# A nanobody against an Actinomadura serine/threonine protein kinase

The chemical problem at this site was to cover nonpolar side chains on a sheet and neighbouring helix while accommodating the polar groups around them. The target was an Actinomadura serine/threonine protein kinase, possibly just one domain of it, and the binder was a 119-residue nanobody. All structures and binding outcomes here were predicted by computer, and none was measured.

Target sequence: MTFTDPAEGVTRGLAFQRLGSSFQSPGDALASAIGQMKNDPDAYPDFEQESFDRDVSYKYGPAAELQFTFTKNGTPGRTRVRVFKSDGVFYQVLLATDQAHWDESVTYYEQFLRSLELTP

Starting nanobody: QVQLVESGGGLVQAGGSLRLSCAASGSIFSGGNMGWYRQAPGKQRELVAAIIANVLPLYADSVKGRFTISRDNAKNTVYLQMNSLKPGDTAVYYCNLDVWDGGGASDYWGQGTQVTVSS

Here is the predicted structure of the unmutated complex.
Amino acid sequence: MTFTDPAEGVTRGLAFQRLGSSFQSPGDALASAIGQMKNDPDAYPDFEQESFDRDVSYKYGPAAELQFTFTKNGTPGRTRVRVFKSDGVFYQVLLATDQAHWDESVTYYEQFLRSLELTP
Amino acid sequence: QVQLVESGGGLVQAGGSLRLSCAASGSIFSGGNMGWYRQAPGKQRELVAAIIANVLPLYADSVKGRFTISRDNAKNTVYLQMNSLKPGDTAVYYCNLDVWDGGGASDYWGQGTQVTVSS
């Protein structure tokens, strides 16, 4: 589930997507994304990595988690994303909000990850 | 109702470059997941690159360092810059838009554009 606030143009919401099997590891997928965001300041103004954990415990399998900020359309934003592998397939769960809405939004991210059920 | 129009495919020599474009028309969701998939003859469709929630760029391992995905929100268009093309990149490339619209698995696909890389 993803959406953008139409009045402000800031991406707000929770995203979940099956990514397929074309990755080596969750950590490598996120490390590649960090590299691109750091090298594109026009698209990611004021980019700052807040945390990056290549080995996160999660119920399905190997996982990594990244949290970062950047300024989008003059508004400071924050993103947390977990990539995890289950039965050879990679998935992502991402929360992106403006920073003012972070505290109220992050609990949805944690609840989604806790309650997520993959069906065979 | 959303329609996706791809362009930029064609025939190119190995080592060459192409830039694909995908413009979305209709209802516009700048927060949707936009990306590119490809399908070679006899193979399943596979992810090439995507921008998740208009924020996070992800790439298949086979294209890292050679392909770059970008998005122009004002035009509701996603681009795939493909450099250092190899014959193994030969496929039909499809644009995908996955949006939250009450359907969950509702996503939109373009009709595809052929990329052929000759040796």

Residues are numbered sequentially along each chain, without an antibody numbering scheme. Every substitution was in the nanobody, and each candidate was compared with the current lead, initially the starting design.

## CDR2 between sheet and helix

The first candidate combined I52P and A53S. Ile52 had packed against the target's Gln92 and Leu94, while Ala53 touched target Thr11 and made a backbone hydrogen bond to it. Predicted binding was much weaker, and no reliable pose emerged. Proline may have distorted the loop, though neither substitution was tested alone.

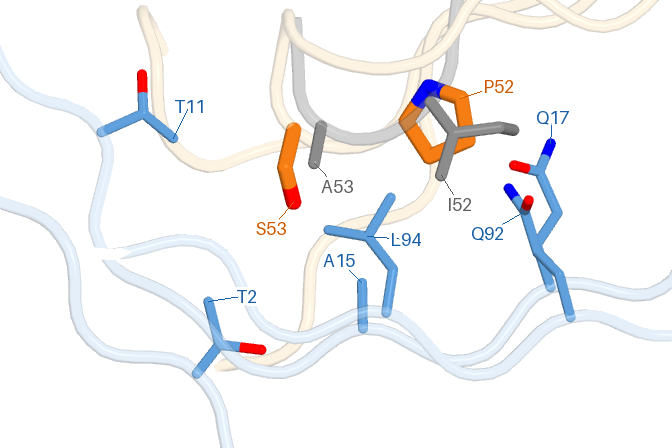
I52P and A53S near Thr11, Gln92 and Leu94, with old side chains gray, new ones orange and target residues blue. Throughout, dashed lines are the polar contacts of just the one model drawn; some don't hold up in repeat predictions, and the text doesn't count them.

I52V and L56V shortened Ile52 and Leu56, the latter nestled among the target's Ala33, Phe68, Val81 and Leu94. The modelled interaction got far weaker. Val52 kept only target Gln92, Val56 kept only target Phe68 and Leu94, and Ala53 lost its hydrogen bond. The shorter side chains probably underfilled this nonpolar surface.

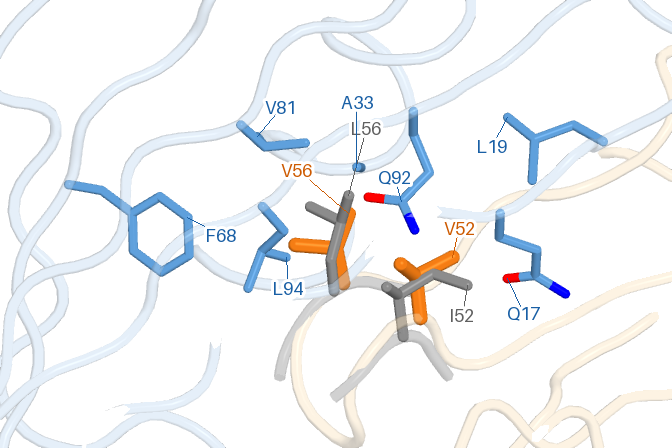
L56V and I52V with target Ala33, Phe68, Val81, Gln92 and Leu94.

P57F replaced a proline resting on the target's helix at Ala33, Gln36 and Met37. It was predicted to diminish binding sharply and gave no dependable pose. Phenylalanine may have been too bulky, or the loop may have needed proline's rigidity.

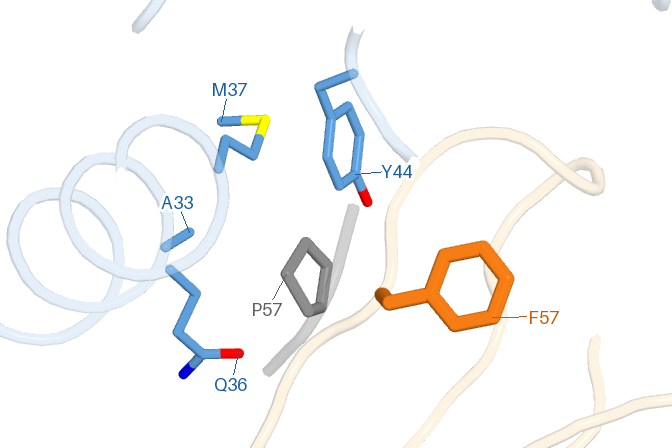
P57F beside target Ala33, Gln36 and Met37.

## CDR3 and the strand around target Gln17

D98N neutralized a CDR3 aspartate that had only grazed target Thr2. This candidate was predicted to bind more tightly and became the current lead. Asn98 packed against target Gln17, and the nanobody's Leu58 gained contact with target Ala29. A neutral amide was probably easier to bury than a carboxylate.

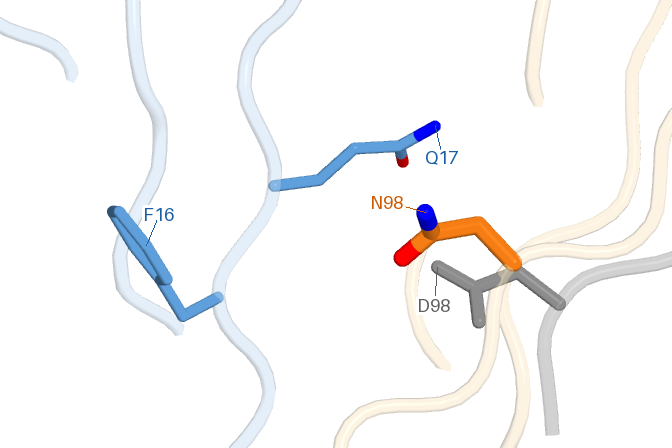
D98N with target Phe16 and Gln17.

N33T and W100F came next. Asn33 in CDR1 had hydrogen-bonded to target Gln17, and Trp100 had lain on the target's Leu14, Phe16 and Phe112. The modelled interaction got stronger, and both were carried forward. Thr33 only brushed Gln17, but Phe100 kept those nonpolar partners and added target Ala15 and a backbone hydrogen bond to target Thr2. The smaller ring may have fitted better, although the credit could not be divided.

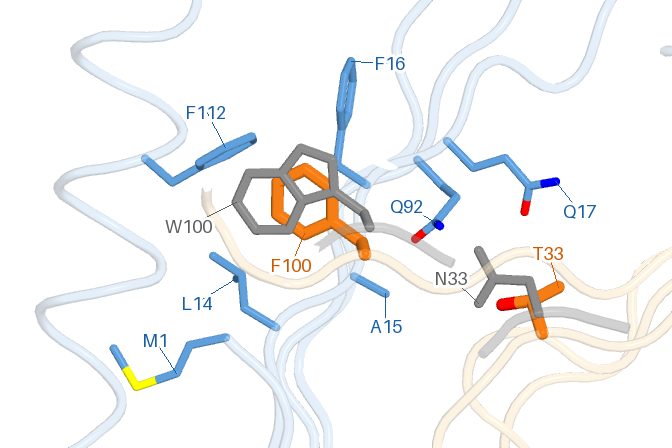
W100F and N33T with target Leu14, Ala15, Phe16, Gln17 and Phe112.

## CDR2 and the flanking loops

One candidate carried L56R, D101S and G104T. Leu56 had filled its pocket, which now included target Met37; Asp101 skimmed target Met1, and Gly104 had no stable partner. Predicted binding fell steeply, with no trustworthy pose. Placing a charge in a nonpolar pocket was the likeliest cause.

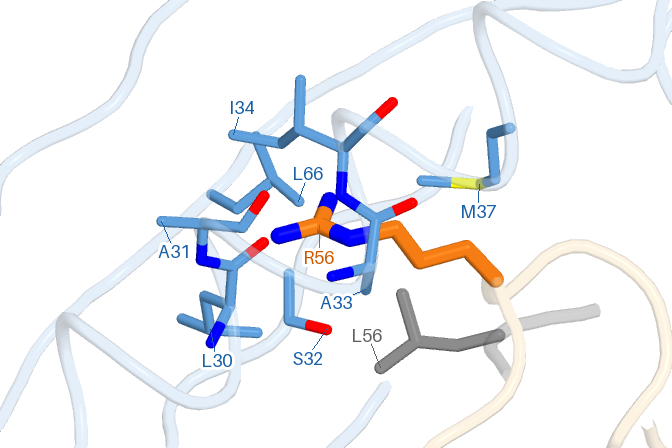
L56R overlaid on the earlier design's pose, near target Leu30, Ala33 and Met37.

F29S, L58W and Y59F changed Phe29, which had no steady partner, and Leu58 and Tyr59, which lay on target Ala29 and Gln36 respectively. The candidate was predicted to bind far more weakly. Trp58 moved onto target Leu19, and Phe59 stayed on Gln36. Despite gains elsewhere, the framework lost hydrogen bonds to target Gln17 and Ser22 and packing on target Phe23, suggesting that the large indole had displaced it.

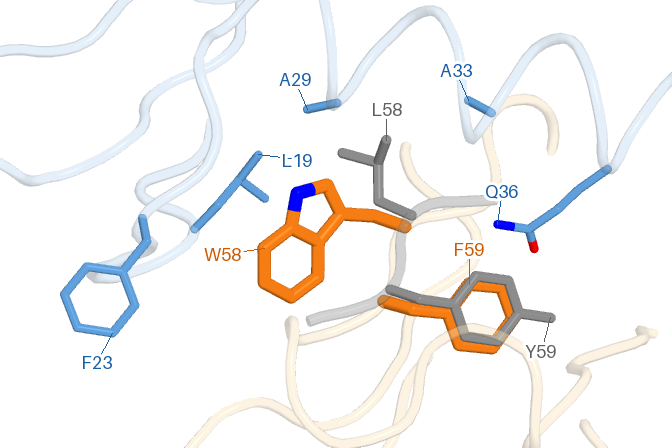
L58W and Y59F with target Leu19, Phe23, Ala29 and Gln36.

N54G and L56S altered Asn54, which made a backbone hydrogen bond to target Lys72, and the pocket-filling Leu56. The modelled interaction got much weaker, and the pose was uncertain. Serine probably left the pocket empty, while glycine may have loosened the loop.

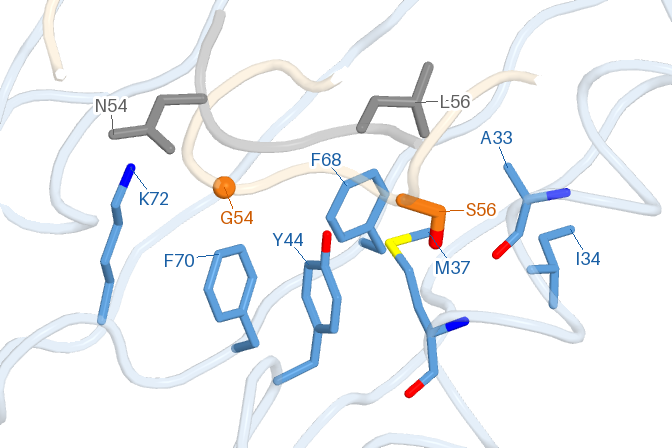
L56S and N54G overlaid on the earlier design's pose, near target Ala33, Phe68 and Lys72.

N54V, L58N and D101S replaced residues that had met the target's Lys72, Ala29 and Met1, respectively. Together they were predicted to diminish binding greatly, and no convincing pose was found. Branched valine may have strained the turn, or asparagine may have suited the nonpolar surroundings of position 58 poorly.

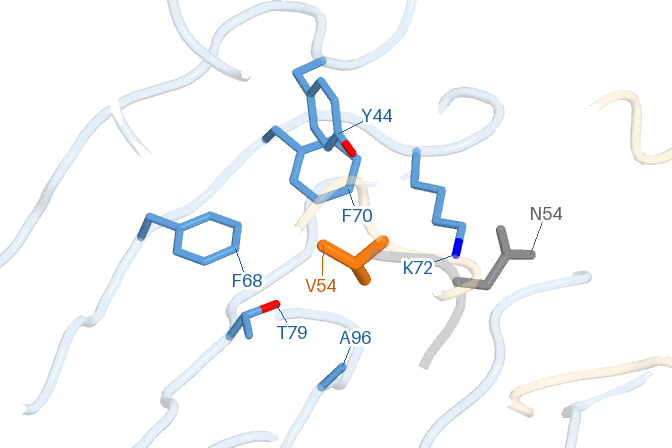
N54V overlaid on the earlier design's pose, near target Tyr44, Phe70 and Lys72.

In CDR3, F100R and D101Y exchanged the ring on the target's Leu14, Ala15, Phe16 and Phe112 and the aspartate near target Met1. This candidate was predicted to bind more weakly. Arg100 and Tyr101 merely grazed target Phe16 and Thr2, respectively, and Asn98 lost its packing on target Gln17. Arginine was apparently a poor replacement for an aromatic ring on this patch.

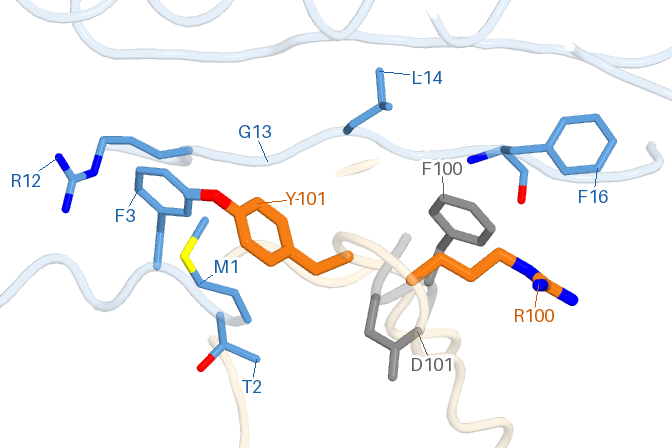
F100R and D101Y with target Met1, Thr2, Leu14 and Phe16.

G31Y and L58F enlarged Gly31, in light contact with target Thr11, and Leu58, on target Ala29. The modelled interaction got far weaker. Yet Tyr31 packed on Thr11, and Phe58 reached the target's Leu19, Phe23, Ala29 and Val83. These added contacts did not explain the loss.

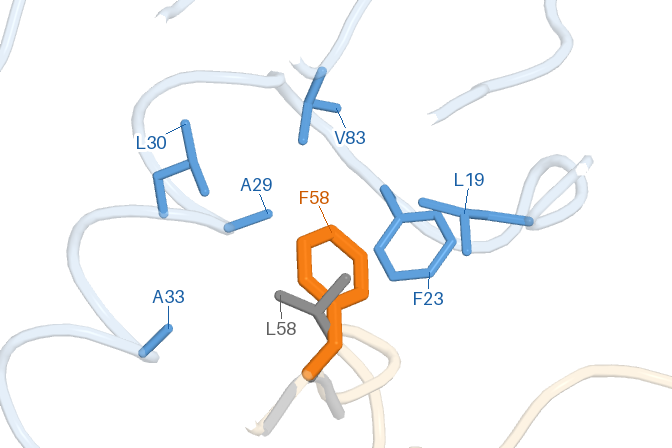
L58F with target Leu19, Phe23, Ala29 and Val83.

S30A and L58G trimmed Ser30, which brushed target Thr11, and the same leucine on target Ala29. Predicted binding dropped heavily, leaving no reliable pose. Removing leucine's nonpolar bulk seemed the more probable cause.

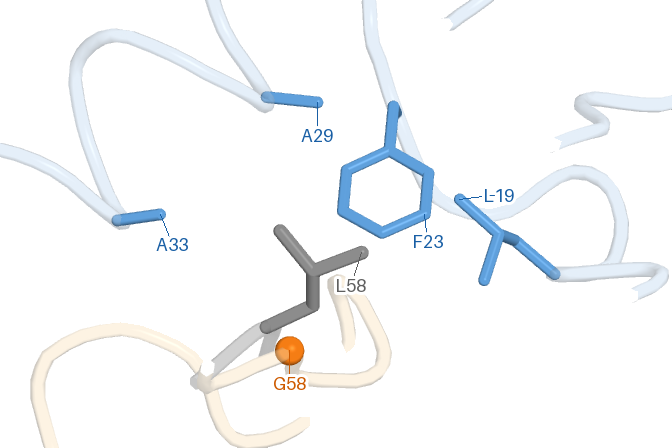
L58G with target Leu19, Phe23 and Ala29.

F29Y, N54L and G102V changed the unengaged Phe29, Asn54 at target Lys72, and Gly102, which skimmed target Met1. The candidate was predicted to bind more weakly. Tyr29 and Val102 had no steady partners, Leu54 lost the backbone hydrogen bond, and Phe100 lost target Ala15. Framework Ile69 gained a hydrogen bond to target Gln36, but the nanobody's Arg71 approached Lys72, a possible source of repulsion.

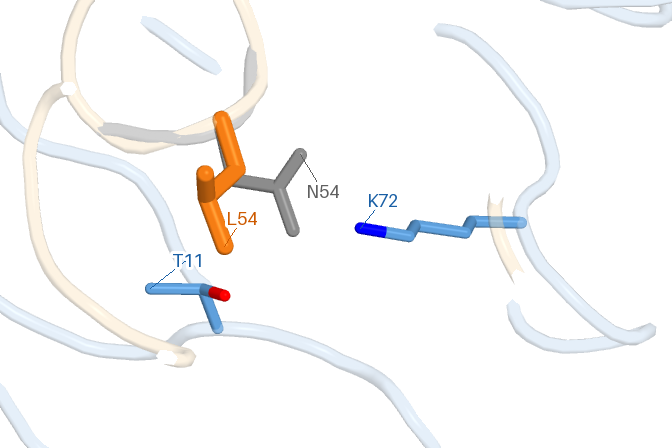
N54L with target Thr11 and Lys72.

## The target strand from Gly13 to Gln17

A53L extended an alanine that had lightly touched the target's Ala15 and Leu94. Predicted binding was essentially unchanged, and the current lead stayed. Leu53 packed on target Gly13, Leu14, Ala15 and Leu94, so there was apparently room for it without a clear benefit.

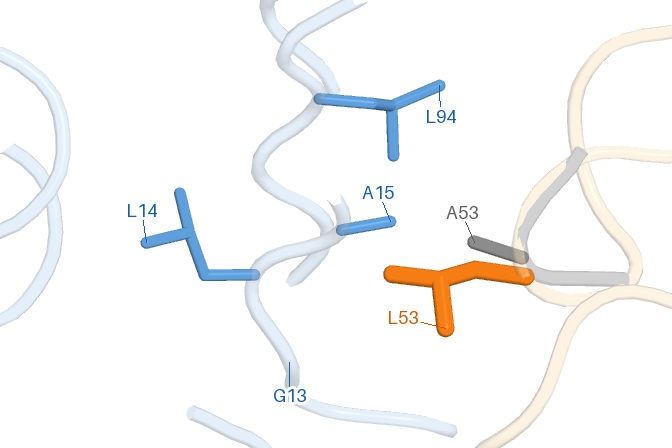
A53L with target Gly13, Leu14, Ala15 and Leu94.

F29S and N98Q changed the unengaged Phe29 and lengthened the amide lying on target Gln17. The modelled interaction got weaker. Gln98 only brushed target Phe16 and Gln17, and Phe100 lost its packing on target Ala15, Phe16 and Phe112. The extra methylene may have shifted CDR3.

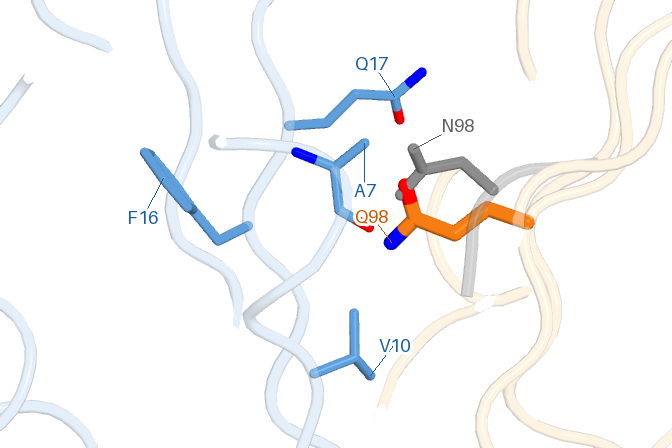
N98Q with target Phe16 and Gln17.

G31N, T33S and A53L altered residues in light contact with the target: Gly31 with Thr11, Thr33 with Gln17, and Ala53 with Ala15 and Leu94. The trio was predicted to boost binding and became the current lead. Leu53 packed as it had when tested alone, Ser33 grazed target Gln17, and Asn31 had no steady partner. Val55 traded target Phe68 and Thr79 for Leu94, Leu56 lost target Met37, and Ile69 gained a backbone hydrogen bond to target Gln36. Since A53L alone had been neutral, the gain probably required one or both CDR1 substitutions, though their contacts did not show why.

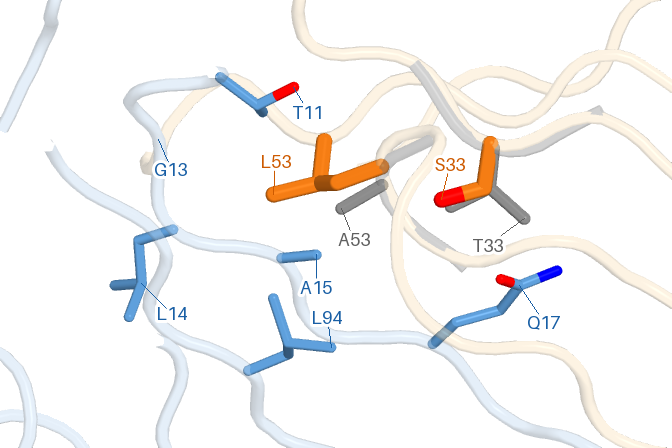
A53L and T33S with target Gly13, Leu14, Ala15, Gln17 and Leu94.

N98Q by itself again lengthened the asparagine on target Gln17. It was predicted to diminish binding and was not kept. Gln98 held that contact, and small gains appeared in CDR1 and CDR2, but Leu53 lost target Leu14 and Phe100 again lost target Phe16 and Phe112. This supported the idea that the longer amide unseated the nearby ring.

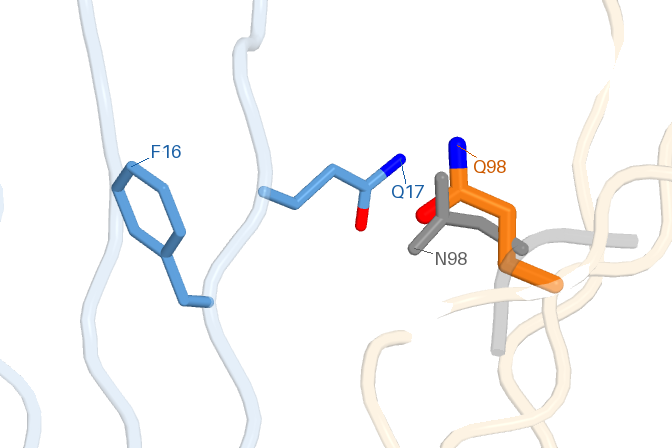
N98Q with target Phe16 and Gln17.

## The whole interface

The best design carried G31N, N33S, A53L, D98N and W100F. It had a confidently modelled interface and was predicted to bind far more tightly than the starting nanobody.

Final nanobody: QVQLVESGGGLVQAGGSLRLSCAASGSIFSNGSMGWYRQAPGKQRELVAAIILNVLPLYADSVKGRFTISRDNAKNTVYLQMNSLKPGDTAVYYCNLNVFDGGGASDYWGQGTQVTVSS

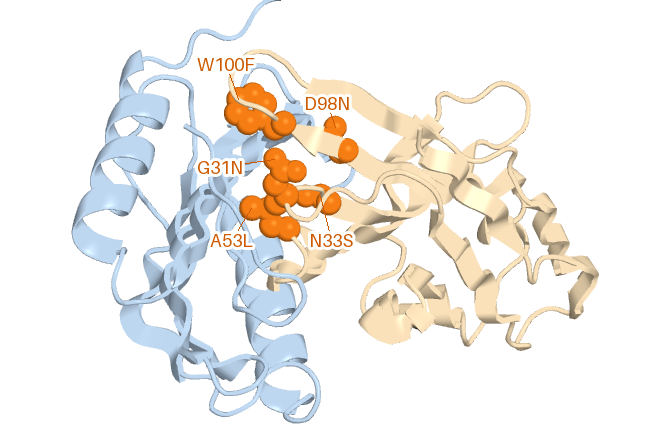
The final complex, with the target pale blue, the nanobody pale orange and side chains that differ from the start as orange spheres.

The predictions favored a nonpolar CDR2 core: Ile52 on target Gln92 and Leu94, Leu56 among target Leu30, Ala33, Phe68, Val81 and Leu94, Pro57 against the helix, and Leu58 on target Leu19 and Ala29. Position 53 accepted alanine or leucine. In CDR3, they favored a short, neutral amide at 98 beside target Gln17 and an aromatic ring at 100 on target Phe16 and Phe112. Hydrogen bonds surrounded this core, including Val55's backbone to target Tyr44, Tyr59 to target Gln36, and framework Glu46 and Asp61 to the target's Ser22 loop.

The predictions argued against phenylalanine at 57 and glutamine at 98. They also disfavored candidates that shortened Ile52 or Leu56, put arginine at 56 or 100, or replaced Asn54 or Leu58, although those substitutions were only tested in combinations.